Binder mutations against a FeoA-like domain

The target is the ferrous iron transporter FeoA-like domain-containing protein from Bdellovibrionales.

Target sequence: MESVENPDQTLADMPIGAVSQIQKLSGDMELNRRLREIGFYEGAIIKVQGRMPFHGPMVIELDSCSLALRLGEAQQLIVRRCP

Starting minibinder sequence: MSEEEFLELYLSDFKEFLALVILLFKKGKLKNVIQVLPDGGGIILIRFNKDKNEVEVIILSDGKTRIARESFSKFKELVEEEEEE

Computed backbone of the complex, before any changes:
């Protein structure tokens, strides 16, 4: 079975339940630093746990931790959906 | 600045997030502390105490820790107001 690499997308584009790997933190340095401090770094595996409709906030799970992100913040995380 | 005033400064950006967090918690999908990154820096932690039916909000900012506790019913009331059809 051939492995097909999915394209890079923003986290804001991921549907509920999607499991993705962080490829790049494209926000400003302060946001990126804060994200890395709580475990959201390049290579981390995350899951979209839920979101409000109409471009509302998202809750993202990493291991046993959860992080709530606004749309603008989620747009600055570049991810690749895991197969 | 009082704890209530601090939370109100933040809550205008946070109401839809609180609605989502409460809904996922009620569905049994959130069992851990939920972290939020406020605009001014620091970290907000939301913890649910099912035994007391309370939401505990822990605010870590500017080297200070502030804790606000509210009944789950009060937070549910806020959520329902924001989710009005």
């Amino acid at each position: 079975m051939e492995s097909v690499e999915n394209p890079d997308q923003t986290l804001a584009d991921m549907p509920i339940g999607a499991v993705s790997q962080i490829q790049k933190l494209s926000g400003d340095m302060e946001l990126n630093r804060r994200l890395r401090e709580i475990g959201f770094y390049e290579g981390a595996i995350i899951k979209v746990q839920g979101r409000m409709p109409f471009h509302g906030p998202m809750v993202i799970e990493l291991d046993s931790c959860s992080l709530a992100l606004r749309l603008g913040e989620a747009q600055q995380l570049i991810v690749r959906r895991c197969p | 600045m009082s704890e209530e005033e601090f939370l109100e400064l933040y809550l205008s950006d946070f109401k839809e997030f609180l609605a989502l967090v409460i809904l996922l918690f009620k569905k049994g999908k959130l069992k851990n502390v939920i972290q939020v990154l406020p605009d001014g820096g620091g970290i907000i932690l939301i913890r649910f105490n099912k035994d007391k039916n309370e939401v505990e909000v822990i605010i870590l900012s500017d080297g200070k820790t502030r804790i606000a506790r509210e009944s789950f019913s009060k937070f549910k009331e806020l959520v329902e107001e924001e989710e009005e059809e």

All structures and binding effects here are predicted by computer, not measured in a laboratory.

1. Problem: Phe17, in the binder's first helix, rests against target Pro57 and Ala68. Is the p.Phe17Gln mutant predicted to bind more tightly than the starting sequence? Solution: Yes, more tightly, and it becomes the parent sequence. Gln17 meets target Pro57, Leu69 and Arg70, and the binder shifts. Its Val33 settles onto target Ser66, Leu67 and Ala68, while its Gln35 loses target Ile38 and backbone hydrogen bonds with Ser66 and Ala68. Removing the rigid ring may allow a better overall fit.

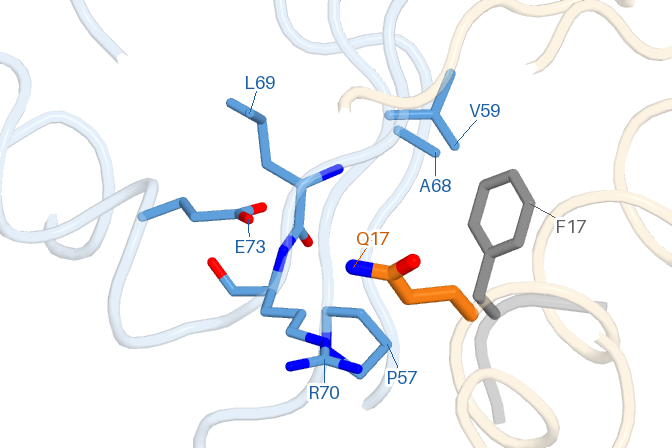
p.Phe17Gln (old side chain gray, new orange) with target Pro57, Val59, Ala68, Leu69, Arg70 and Glu73 (blue). In every panel, a dashed line is a polar contact in that particular model; some don't hold up in repeat predictions, and the text doesn't count them.

2. Problem: Leu7, in the same helix, makes no lasting target contact. With p.Leu7Val, would the modelled binder hold on more firmly? Solution: No, about as firmly as before, so Leu7 stays. Valine is also out of reach, which probably explains the indifference, although binder Ile34 picks up target Ile38.

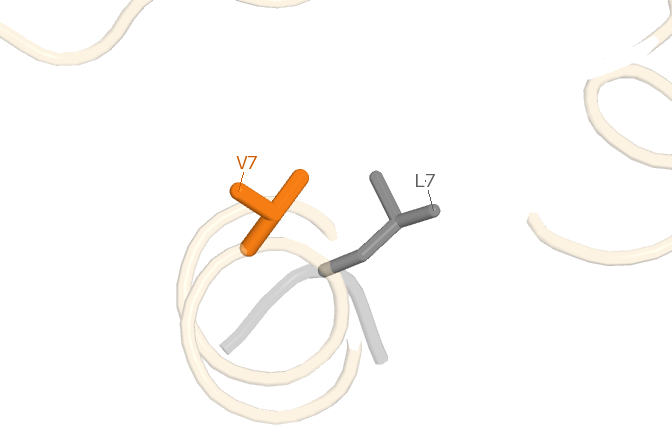
p.Leu7Val, with no target residue close enough to draw.

3. Problem: The binder's helical Val21 grazes target Val59 and Ala68, and its loop residue Leu30 grazes target Gln49, Val59 and Ser66. Is p.Val21Ile/p.Leu30Ile expected to keep, gain or lose binding? Solution: It is likely to gain binding, and both mutations are carried forward. Ile21 packs against target Ala68, Ile30 remains peripheral, and binder Gln17 trades target Arg70 for Ala68. Isoleucine's extra carbon at 21 may fill a gap, but neither mutation can be credited alone.

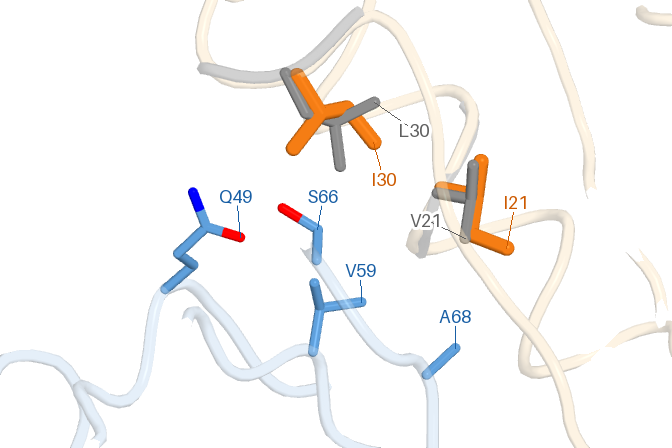
p.Val21Ile/p.Leu30Ile with target Gln49, Val59, Ser66 and Ala68.

4. Problem: Phe14, in the binder's first helix, lies against target Arg70. Is p.Phe14Leu neutral for predicted binding? Solution: No, it is detrimental, and Phe14 stays. Leucine only brushes the arginine. An aromatic face can attract arginine's flat, positively charged tip, and leucine probably offers no substitute.

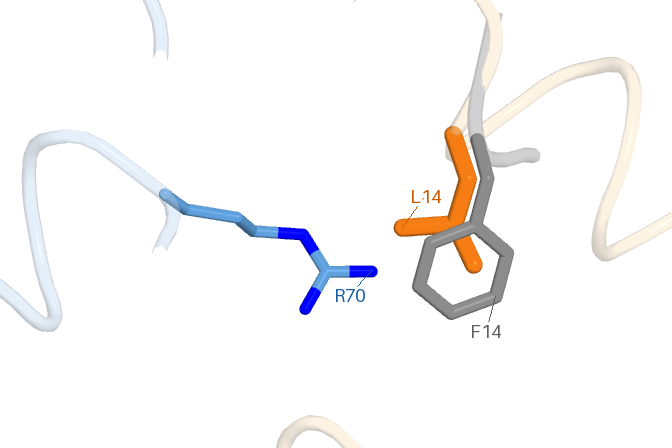
p.Phe14Leu with target Arg70.

5. Problem: The binder's loop residue Asp39 lightly touches target Asp28 and Glu30. Is p.Asp39Gly predicted to bind more tightly than the parent sequence? Solution: No, about as tightly, and it is set aside. Glycine skims the same residues and target Leu31. Binder Pro38 gains target Arg70, while binder Val36 loses Leu31. Removing an acid near other acids might help, but they seem too loosely engaged to matter.

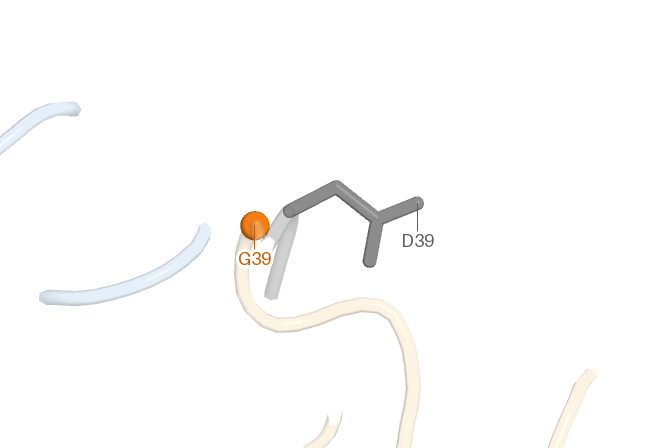
p.Asp39Gly, with no target residue close enough to draw.

6. Problem: The binder's helical Leu24 covers target Gly50 and Val59, and Ile43, in its second strand, leans on target Arg34. With p.Leu24Tyr/p.Ile43Leu, would the modelled binder hold on more firmly? Solution: No, far less firmly, and both are dropped. No reliable bound arrangement emerges, so there are no new contacts to read. Tyrosine may be too bulky, but this mutant cannot separate the two effects.

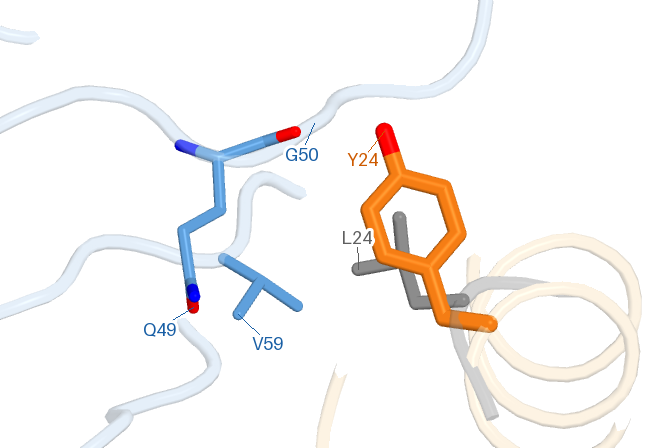
p.Leu24Tyr, with the mutant overlaid on the parent's pose, beside target Gln49, Gly50 and Val59.

7. Problem: Binder Phe14 and Ile43 rest on target Arg70 and Arg34, respectively. Is p.Phe14Tyr/p.Ile43Thr expected to keep, gain or lose binding? Solution: It is likely to lose binding, so the parent sequence stands. Tyr14 keeps the packing on Arg70 and adds a hydrogen bond, but Thr43 hardly reaches Arg34. Binder Ile21 loses target Ala68, and binder Gly40 loses its backbone bond to Arg34, though binder Glu16 gains target Met52. Lost packing may outweigh the new bond, but either mutation could be responsible.

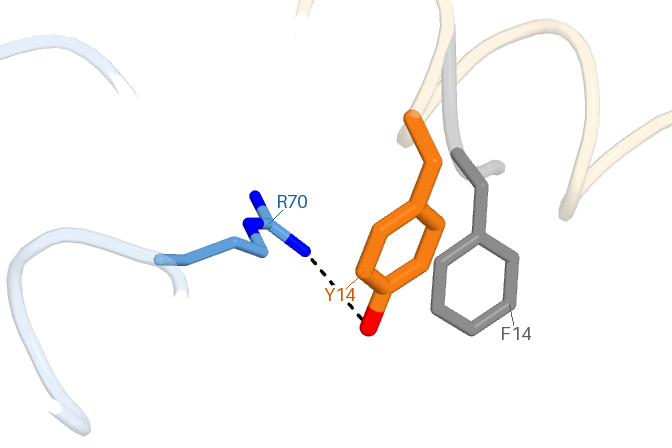
p.Phe14Tyr with target Arg70.

8. Problem: Phe6, early in the binder's first helix, has no stable contact with the target. Is p.Phe6Leu neutral for predicted binding? Solution: No, it is beneficial, and Leu6 joins the parent sequence. Leucine makes no stable contact either, so the interface does not explain the gain.

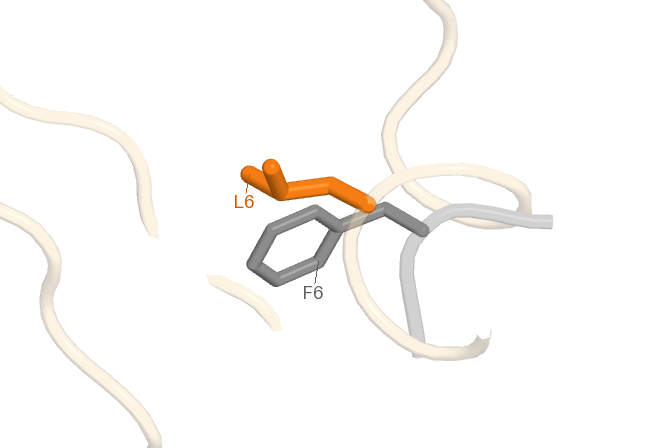
p.Phe6Leu, with no target residue close enough to draw.

9. Problem: Asn53, in the binder's third strand, does not steadily touch the target. Is p.Asn53Gln predicted to bind more tightly than the parent sequence? Solution: No, less tightly, so Asn53 stays. The longer amide also stays off the target, and the contacts offer no reason for the loss.

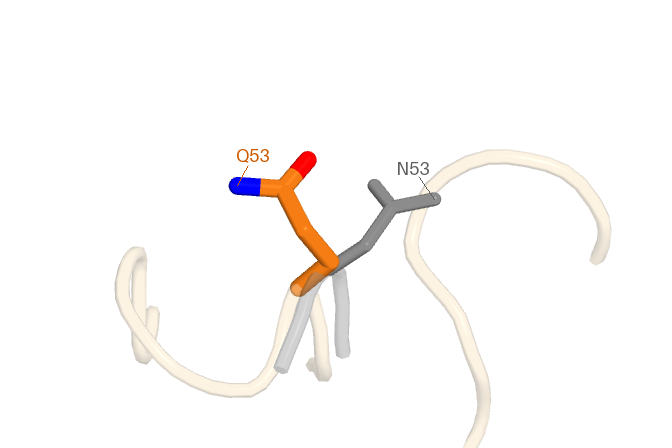
p.Asn53Gln, with no target residue close enough to draw.

10. Problem: Ile34, in the binder's first strand, packs against target Cys65 and Leu67 and pairs backbone to backbone with target Ser66 and Ala68. With p.Ile34Tyr, would the modelled binder hold on more firmly? Solution: Yes, more firmly, and this becomes the parent sequence. Tyrosine keeps those contacts and reaches target Ile38, while binder Gly41 gains a backbone hydrogen bond to target Arg34. The ring probably bridges hydrophobic surface between the target's strand and helix without disturbing the pairing.

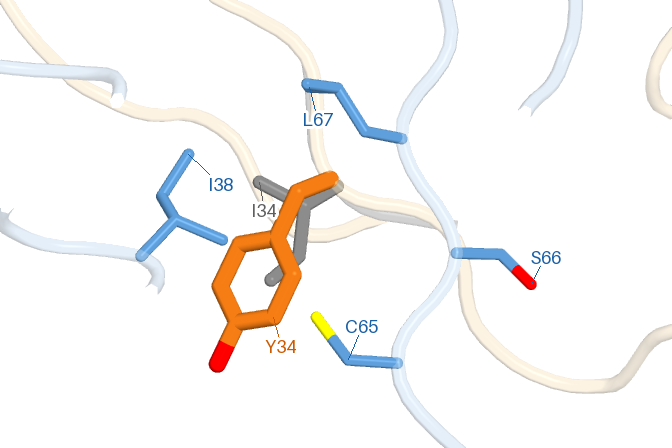
p.Ile34Tyr with target Ile38, Cys65, Ser66 and Leu67.

11. Problem: Binder Asp39 now grazes only target Glu30. Is p.Asp39Ser expected to keep, gain or lose binding? Solution: It is likely to keep it, and Asp39 stays. Serine brushes target Asp28 and Glu30, and binder Gly41 loses its bond to target Arg34. As with glycine, this loop side chain seems to contribute little.

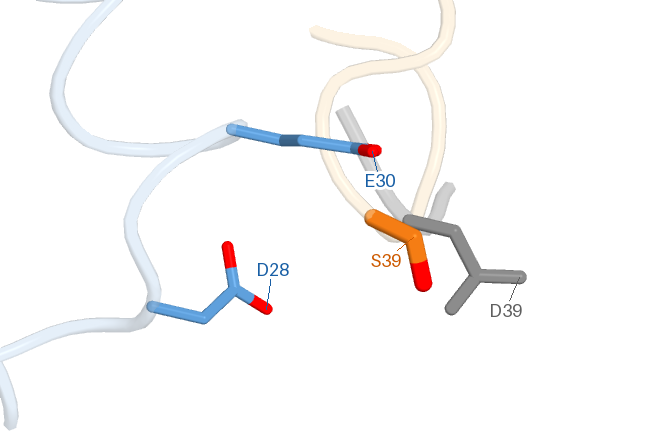
p.Asp39Ser with target Asp28 and Glu30.

12. Problem: The binder's loop residue Gly40 hydrogen-bonds through its backbone to target Arg34. Is p.Gly40Glu neutral for predicted binding? Solution: No, it is highly detrimental and is discarded. Glutamate makes no lasting contact, despite the prospect of a salt bridge, and binder Tyr34 loses target Leu67. The loop may need a backbone shape that only glycine adopts easily.

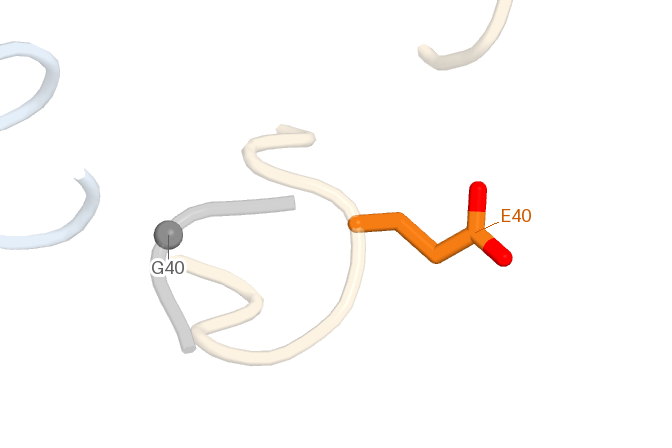
p.Gly40Glu, with the parent overlaid on the mutant's pose and no target residue close enough to draw.

13. Problem: Binder Ile43 now packs against Arg34, Glu37 and Ile38 on a target helix. Is p.Ile43Glu predicted to bind more tightly than the parent sequence? Solution: No, less tightly, so Ile43 stays. Glutamate packs against Arg34 and forms a salt bridge with it, and binder Asp13 gains a backbone bond to target Arg70. However, Glu43 gives up the other packing and sits near the like charge of Glu37, which probably costs more than the bridge repays.

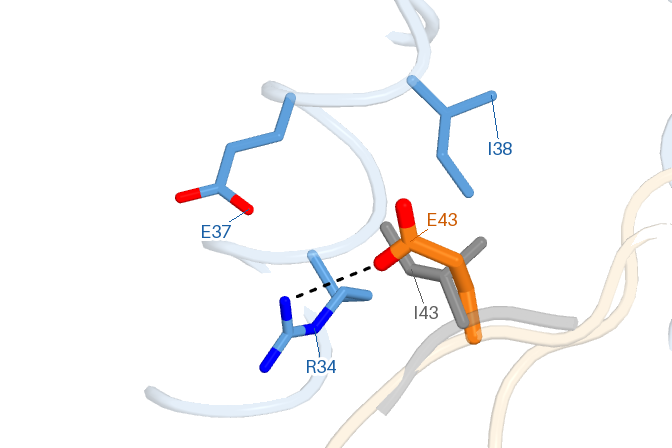
p.Ile43Glu with target Arg34, Glu37 and Ile38.

14. Problem: Binder Phe14 still lies against target Arg70. With p.Phe14His, would the modelled binder hold on more firmly? Solution: No, far less firmly, and Phe14 is retained. Histidine hydrogen-bonds to the arginine but no longer packs against it. Together with the leucine mutant, this suggests that a broad, nonpolar ring matters more here than a polar bond.

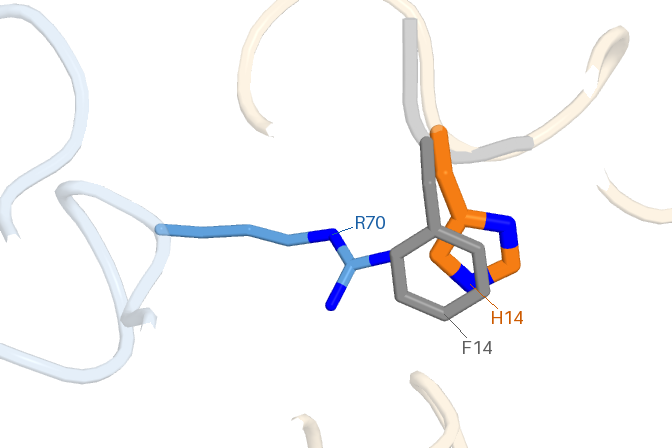
p.Phe14His with target Arg70.

15. Problem: Val36, in the binder's first strand, contacts target Leu31 and Arg34 and makes a backbone hydrogen bond to target Arg70. Is p.Val36Leu expected to keep, gain or lose binding? Solution: It is likely to keep it, and Val36 stays. Leucine preserves that bond but packs against target Leu67 and Glu73 instead, while binder Gly41 loses its bond to target Arg34. One set of contacts apparently replaces another of similar worth.

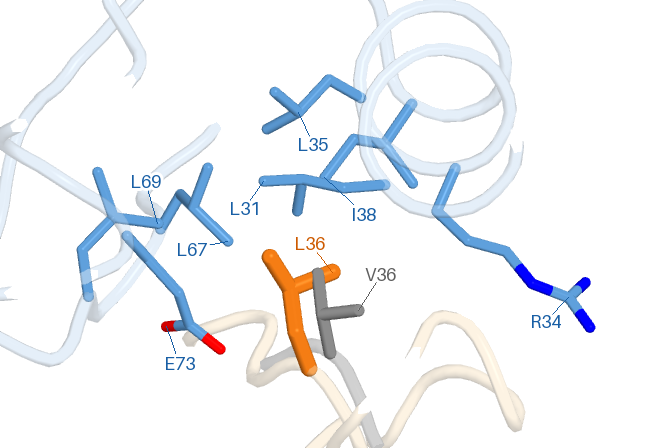
p.Val36Leu with target Leu31, Arg34, Leu35, Ile38, Leu67, Leu69 and Glu73.

16. Problem: Val33, in the same binder strand, lies across target Ser66, Leu67 and Ala68. Is p.Val33Asn neutral for predicted binding? Solution: No, it is highly detrimental, and Val33 stays. The binder shifts, and Asn33 takes over the backbone pairing with Ser66 from binder Tyr34. That tyrosine now rests on Ser66 and loses target Ile38 and Cys65. Binder Gln35 gains Ile38 and binder Asp13 bonds to target Arg70, without rescuing the mutant. Hydrophobic, strand-favoring valine probably holds the strands in alignment.

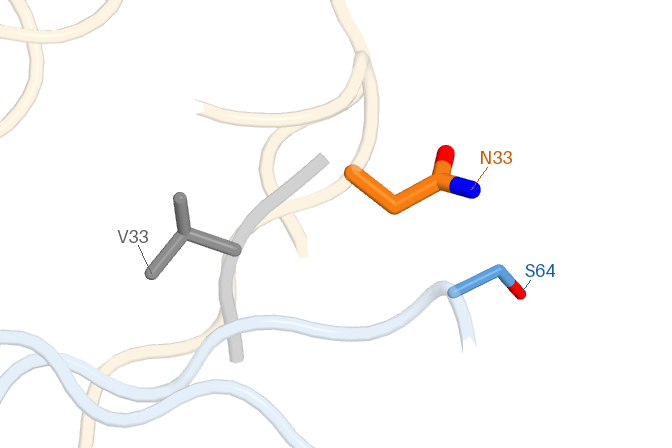
p.Val33Asn, with the parent overlaid on the mutant's pose, beside target Ser64.

17. Problem: Binder Leu24 still covers target Gly50 and Val59. Is p.Leu24Tyr alone predicted to bind more tightly than the parent sequence? Solution: No, far less tightly, so Leu24 stays. As in mutant 6, no dependable bound arrangement appears, and here tyrosine alone is enough to cause that. The binder's helix probably lies too close to the target's strands to admit the ring.

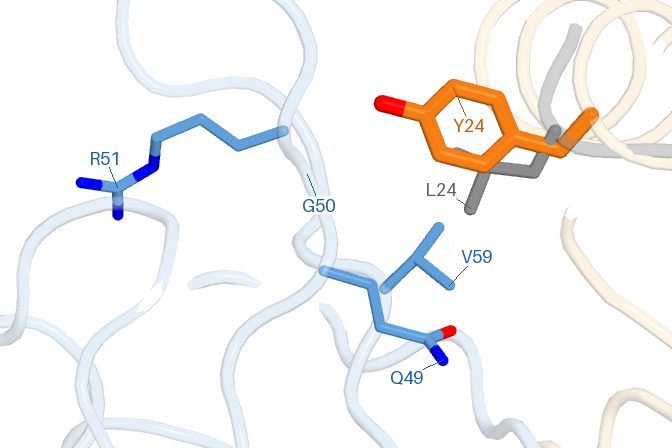
p.Leu24Tyr with target Gln49, Gly50, Arg51 and Val59.

The best design is mutant 10, which carries p.Phe6Leu/p.Phe17Gln/p.Val21Ile/p.Leu30Ile/p.Ile34Tyr. It is predicted to bind far better than the starting sequence, with a confidently modelled interface.

Final sequence: MSEEELLELYLSDFKEQLALIILLFKKGKIKNVYQVLPDGGGIILIRFNKDKNEVEVIILSDGKTRIARESFSKFKELVEEEEEE

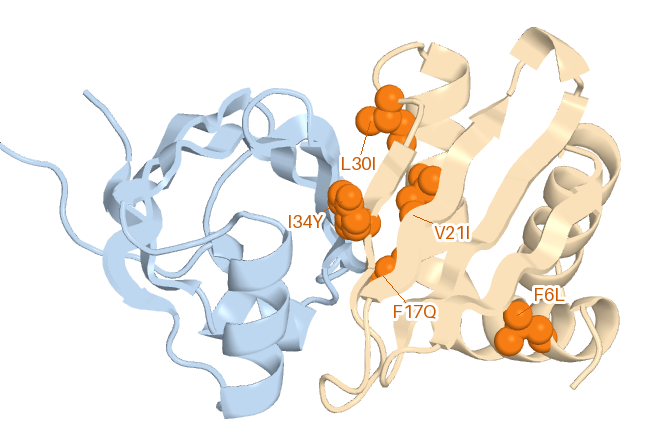
The final complex, with the target pale blue, the binder pale orange and side chains that differ from the start as orange spheres.

Against this target, the predictions favor a binder strand paired with the target's Ser66 to Ala68 stretch. It works best with a compact hydrophobic valine at binder position 33, tyrosine at 34 reaching target Ile38, and valine or leucine at 36. The following loop presents the backbones of Gly40 and Gly41 to target Arg34, and hydrophobic Ile43 rests on that same target helix. Binder position 39 accepts aspartate, glycine or serine.

On the binder's helix, the predictions favor phenylalanine at 14 against target Arg70, glutamine over phenylalanine at 17, and aliphatic side chains on the target's strands: Leu20 across Gly50 to Met52 and Pro57 to Val59, Ile21 on Ala68, and Leu24 on Gly50 and Val59. They disfavor tyrosine at binder position 24, asparagine at 33 and glutamate at 40. They also disfavor trading packing for a hydrogen bond or salt bridge to the target's arginines, as histidine at 14 and glutamate at 43 do.